The target is a bacterial HicB-like antitoxin domain protein.

Target sequence: MRYIYPAIIHEDPDGLWLEFPDLPGCQAFNDTLDALLSDAAEALECEIVESLAHGDTLPVPRPMASIPATDTSYPTLIRIDADLAKNTRSVKKTLTIPAWLNDRALARGVNFSKVLQEALVAKVV

Starting minibinder: MRRTLRLSLRNPRAPLRVLARIARFAGRRGVVVEIDPRPRGGRVDTTVTITALPETEPATARRLFARVEAFVDRYRAAQ

Predicted starting complex, target first:
Amino acid sequence: MRYIYPAIIHEDPDGLWLEFPDLPGCQAFNDTLDALLSDAAEALECEIVESLAHGDTLPVPRPMASIPATDTSYPTLIRIDADLAKNTRSVKKTLTIPAWLNDRALARGVNFSKVLQEALVAKVV
Amino acid sequence: MRRTLRLSLRNPRAPLRVLARIARFAGRRGVVVEIDPRPRGGRVDTTVTITALPETEPATARRLFARVEAFVDRYRAAQ
């Protein structure tokens, strides 16, 4: 499932840190930009997965244009493809689908569980 | 120099993951961050202890203490 949130990168004397203005508990810290962005993506995924597992509604991302740059901070967009099954309990469901649809999905290597989860998240989030 | 912070986490995985990364980052700079999560019912009561090593430059220690405190304060405000 794809999510995009604006973030603010801060350049402190001791290193780099990042915060998500819409997700105040979601932050990252590192020495280099590459490592910071990797940490930020992982932190964002954890925040989203845990929030949805607890039945919380995710905030609407604010526009990046609403976030000013300063001498020591600047906005960026963080895009992730979240694995919503991560750190959650699974249940088994038995379903039927039209045979022609099943045959085409198998031919393309579709992950049935992932597709079902994404569709359900779109309906209930 | 030493400070203790406490917070109660409803959704603990994300903030604890962030705290663990802060602890690694601060530790490389002479500030030890100890994180003690204690499950209690539907929440996790967490104690964060920040200790500057004797050799750590005071300005560096103050900035890192402030950073950890800011994280905790923002998290509390968002709940």

Every structure here is computed, so read each binding effect as a prediction rather than a measurement.

## Round 1: F25L+F71S

What is the expected affinity change for F25L+F71S?

Prediction: A decrease. In the starting binder, F25 on helix 1 rests against target G15, F29 and N30, while F71 on helix 2 meets target G25 and Q27. Losing both rings probably costs packing, but the variant has no reliable binding pose to inspect. Only improvements carry forward, so the start remains the baseline.

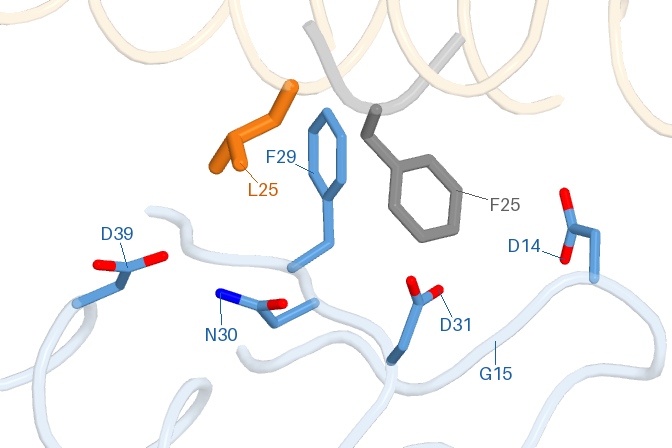
F25L near target F29 and N30, with the old side chain gray, the new one orange and target residues blue. The close-ups each come from a single predicted structure, whose polar contacts are dashed; the description keeps to bonds found in a majority of the models.

## Round 2: R63E

Does R63E reduce binding to the target?

Prediction: Yes, sharply. On helix 2, the binder's R63 touches target P13 and forms a salt bridge with target D14. Glutamate reverses the charge and is likely repelled by this acidic loop, though the new complex is uncertain.

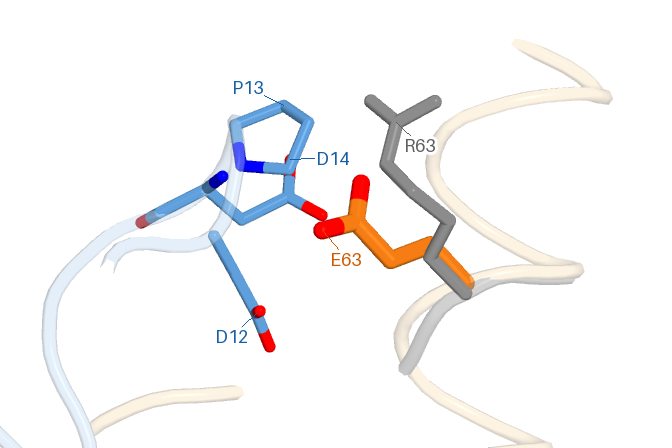
R63E overlaid on the baseline pose, beside target D12, P13 and D14.

## Round 3: A14G

How does A14G alter the interaction between binder and target?

Prediction: It leaves it about the same. Binder A14, early in helix 1, sits against target C46 and E47, with a backbone hydrogen bond to target E50. Glycine only grazes target C46 and N87, suggesting that alanine's contacts contribute little. The baseline keeps A14.

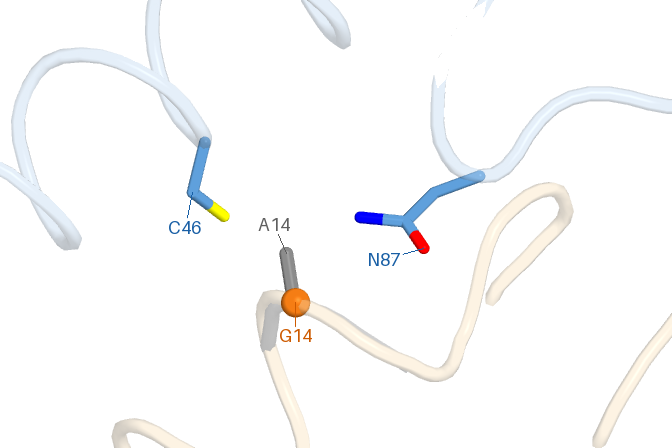
A14G near target C46 and N87, with the old binder overlaid on the new pose.

## Round 4: A14K+R29W

What should happen to affinity with A14K+R29W?

Prediction: A large decrease, with no dependable pose. Binder R29, on helix 1, hydrogen-bonds to the backbone of target D14 and pairs with target D31. Tryptophan cannot supply that charge, and lysine may crowd the target helix where alanine fits. Either change could be responsible.

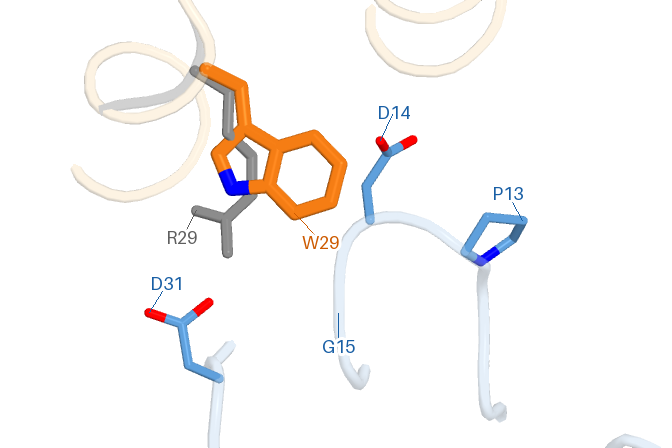
R29W overlaid on the baseline pose, near target D14 and D31.

## Round 5: R67A

Does R67A weaken binding?

Prediction: Yes, it weakens it. From helix 2, the binder's R67 lies against target W17 and F29 and makes a salt bridge to target D12. Alanine is uncharged and probably too short to reach the rings, although its placement is unresolved.

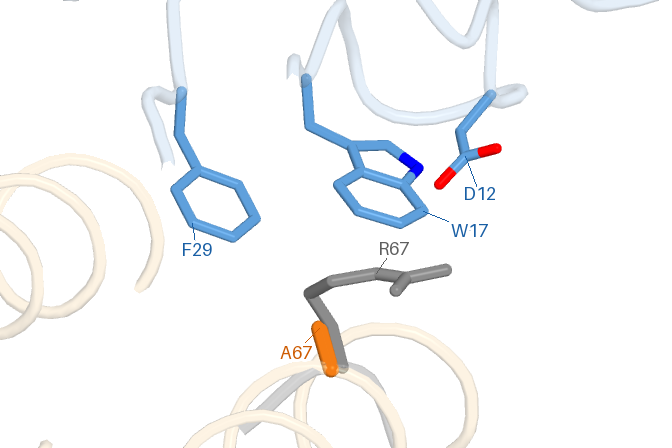
R67A overlaid on the baseline pose, facing target D12, W17 and F29.

## Round 6: F25K

How does F25K affect the interaction?

Prediction: The interaction is diminished. The binder trades the ring covering target G15, F29 and N30 for a flexible, charged chain. No trustworthy pose emerges, but a broad nonpolar face plausibly suits this patch better.

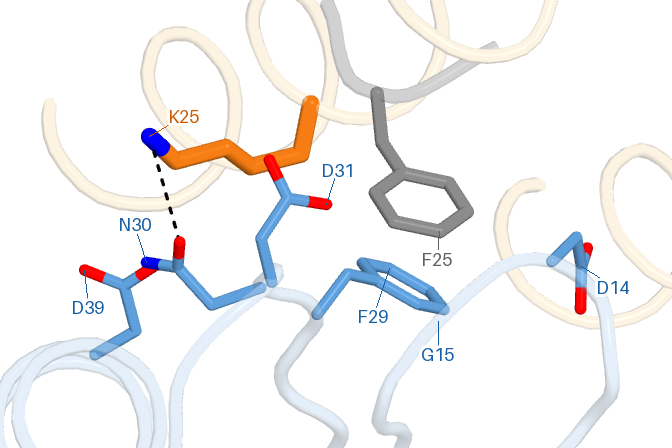
F25K beside target G15, F29 and N30.

## Round 7: R13L+F71V

What affinity change is expected from R13L+F71V?

Prediction: A large decrease. Binder R13, on helix 1, leans on target E50 and N87, and leucine removes a positive charge beside that glutamate. Valine may fall short of target G25 and Q27, which binder F71 reaches. The pose is uncertain, and the two effects cannot be separated.

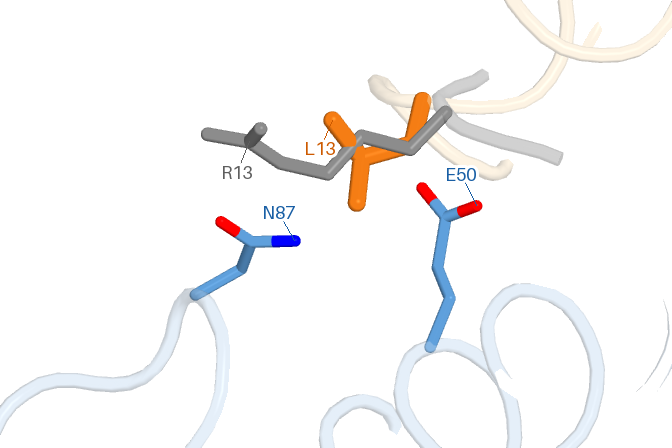
R13L overlaid on the baseline pose, near target E50 and N87.

## Round 8: N11R

Does N11R reduce binding?

Prediction: No, it greatly increases it. In a binder loop, N11 touches target E50 and H54 and hydrogen-bonds to target H54 and D56. Arginine keeps the packing, hydrogen-bonds to target S51 and forms a salt bridge with target D56. Its length and charge seem well matched to this acidic helix end. N11R joins the baseline.

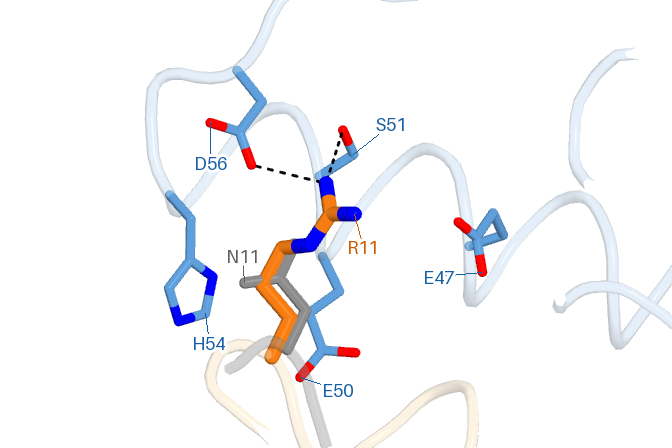
N11R among target E50, S51, H54 and D56.

## Round 9: R67Y

How does R67Y alter the interaction?

Prediction: It is greatly diminished. Tyrosine still lies against target W17 and F29, but the salt bridge to target D12 becomes a hydrogen bond, and packing on target S51 and E47 slips elsewhere. Together with R67A, this suggests that charge matters here beyond bulk.

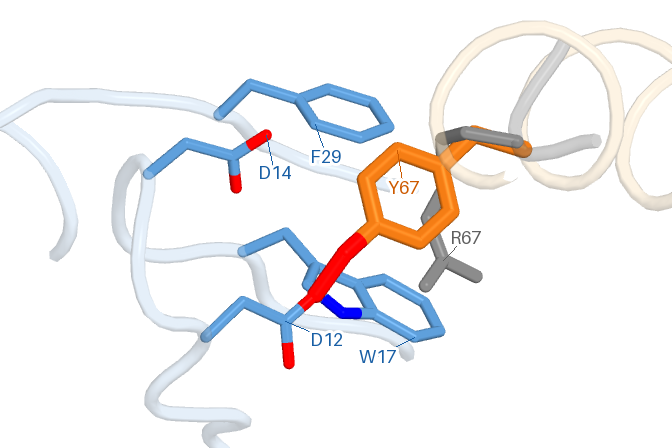
R67Y facing target D12, W17 and F29.

## Round 10: R29L+A78I

What is the expected effect of R29L+A78I on affinity?

Prediction: A steep drop, without a convincing pose. Leucine cannot reproduce binder R29's polar links to target D14 and D31, while isoleucine adds bulk where helix 2 meets target P24. Both R29 replacements fare badly, but neither is tested alone.

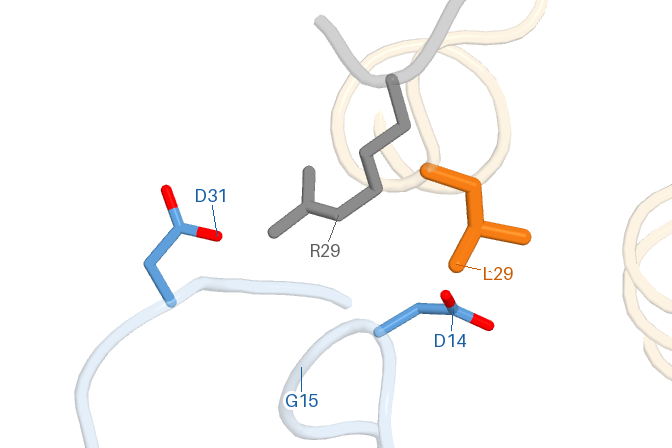
R29L overlaid on the baseline pose, near target D14, G15 and D31.

## Round 11: R10H

Does R10H weaken binding to the target?

Prediction: Yes, severely. Binder loop residue R10 pairs with target D56, whereas histidine finds no lasting contact. Neighboring R11 also loses its hold on target S51, so the shorter, mostly neutral side chain may unsettle the loop's fit.

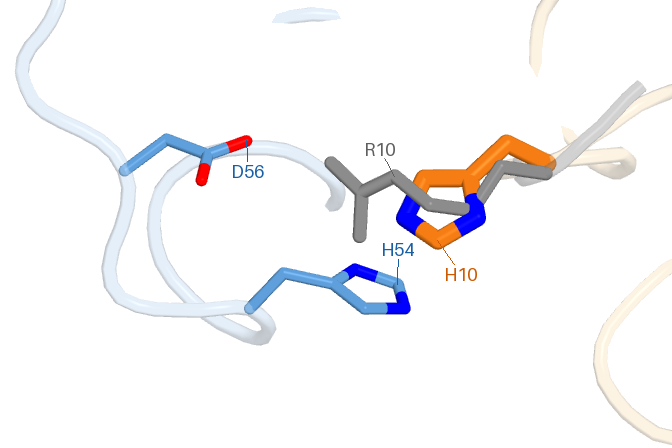
R10H near target H54 and D56.

## Round 12: S8T+R11N

What does S8T+R11N do to the interaction?

Prediction: It diminishes it greatly. Position 8, on the binder's first strand, has no stable target contact with either residue. Restoring asparagine at 11 gives up the bonds to target S51 and D56, making it the likelier cause, in line with round 8.

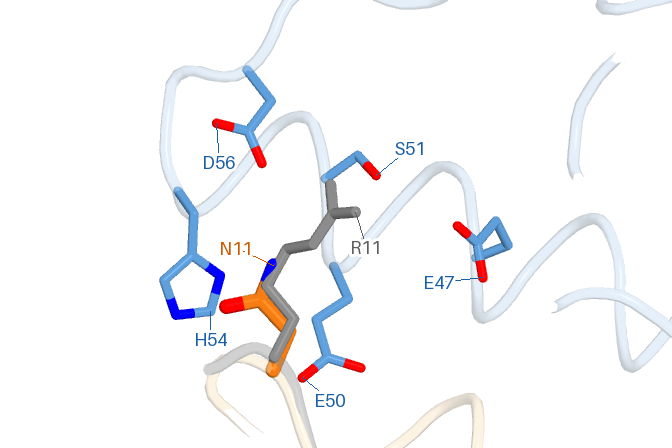
R11N among target E50, S51, H54 and D56.

## Round 13: F71L

What is the expected affinity change for F71L?

Prediction: An increase. Leucine keeps touching target Q27 and exchanges target G25 for F29, while binder Y75 gains a hydrogen bond to the backbone of target G25. A smaller hydrophobic residue may let helix 2 settle better, even though binder R10 and R74 lose their salt bridges to target D56 and E19. F71L joins the baseline.

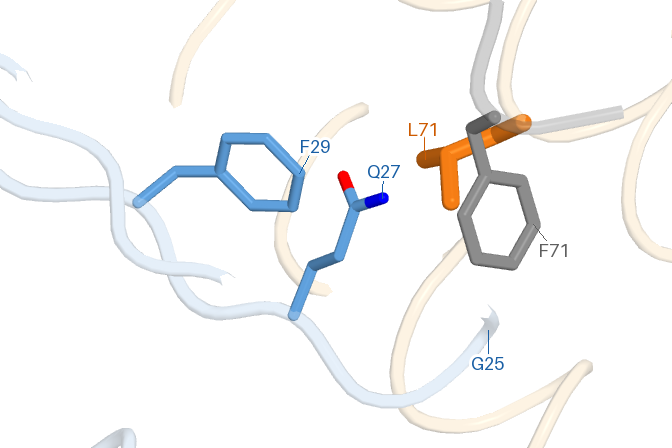
F71L beside target G25, Q27 and F29.

## Round 14: V18E+Y75L

Does V18E+Y75L reduce binding?

Prediction: Yes, by a wide margin. Glutamate puts a charge where binder V18, on helix 1, nestles against target Q27. Leucine lacks the hydroxyl that binder Y75 can offer target G25. Either could hurt, and the pose is too uncertain to say more.

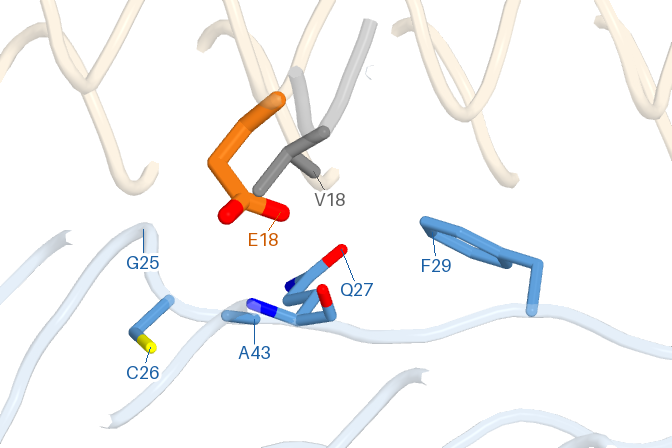
V18E near target Q27, F29 and A43.

## Round 15: L71T

How does L71T affect the interaction?

Prediction: It is diminished. Threonine hydrogen-bonds to target Q27 but loses leucine's contact with target F29. Binder R10 and R74 regain their salt bridges, so nonpolar packing here appears to be worth more than these polar gains.

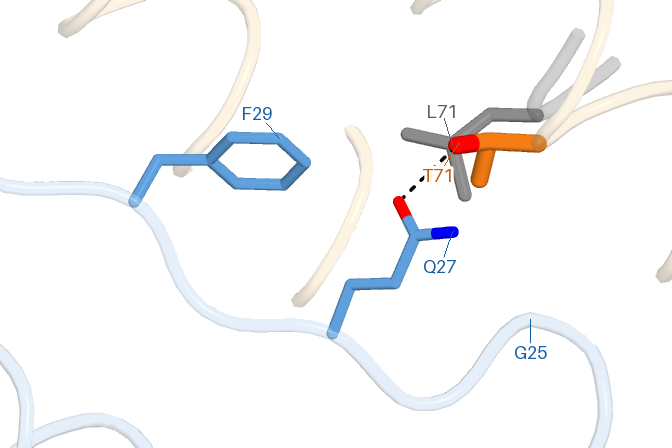
L71T beside target G25, Q27 and F29.

## Round 16: R63D

What should happen to affinity with R63D?

Prediction: A large decrease. The salt bridge to target D14 disappears, and aspartate sits close to the negative charge of target D12. As with R63E, repulsion is a likely explanation.

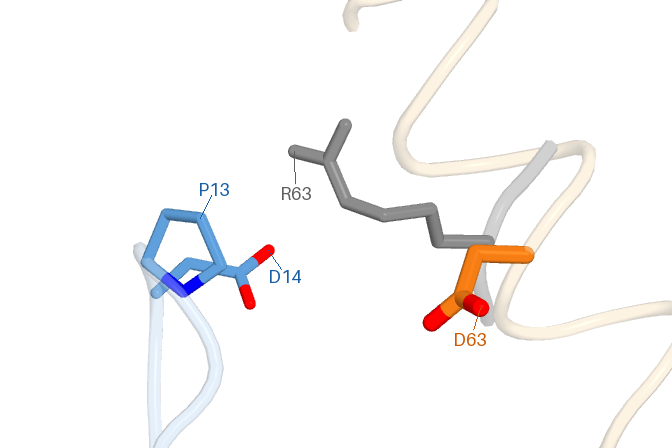
R63D next to target P13 and D14.

## Round 17: I22L+R74I

Does I22L+R74I weaken binding?

Prediction: No, it strengthens it. Binder position 22, on helix 1, still touches target F29, and position 74, on helix 2, still touches target P24. Elsewhere, binder V18 reaches target F29 and binder R13 swaps its backbone hydrogen bond to target E50 for a salt bridge, while some packing on that target helix is lost. The contacts do not reveal which change helps. Both join the baseline.

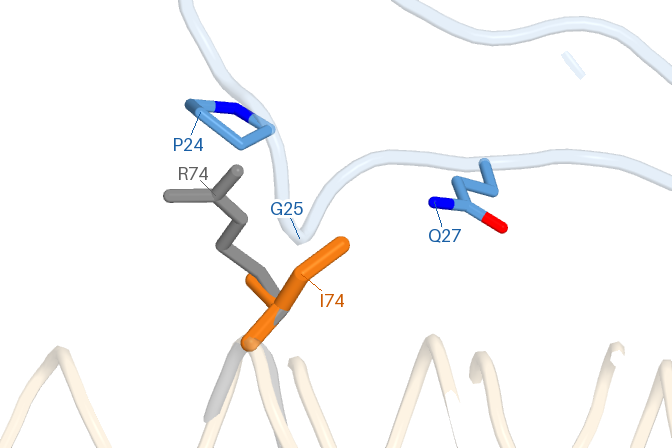
R74I near target P24, G25 and Q27.

## What the predictions favor

The best design carries N11R+I22L+F71L+R74I. It is predicted to bind far better than the start, with a confidently modeled interface.

Final sequence: MRRTLRLSLRRPRAPLRVLARLARFAGRRGVVVEIDPRPRGGRVDTTVTITALPETEPATARRLFARVEALVDIYRAAQ

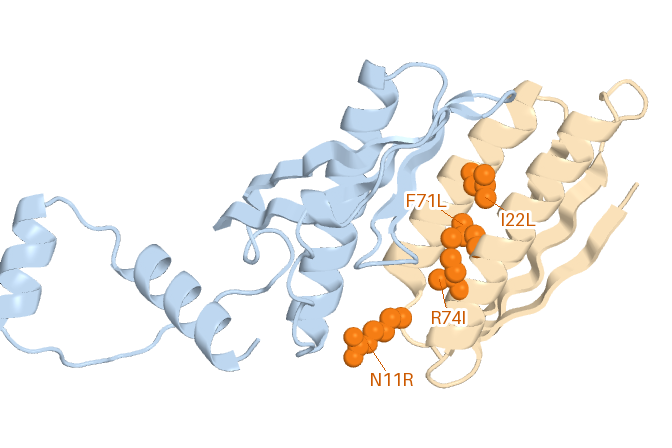
The final complex, with the target pale blue, the binder pale orange and the changed side chains as orange spheres.

The predictions favor positive charge facing the target's acidic patches. The best evidence is for binder R11 near target D56, R63 near target D14, and R67 across target W17 and F29. Binder R10 also beats histidine, although its salt bridge comes and goes. Binder R13, R21, R28 and R29 make further salt bridges, but none is tested alone.

Around the target strand bearing Q27 and F29, the models prefer nonpolar binder residues: a ring at 25 and leucine at 71, alongside V18 and L22. Binder I74 and Y75 cover target P24 and G25, though the evidence at 18, 22, 74 and 75 comes only from paired changes.

For predicted affinity, avoid acidic residues at binder position 63, lysine at 25, small polar residues at 71, and giving up arginine at 10, 11 or 67.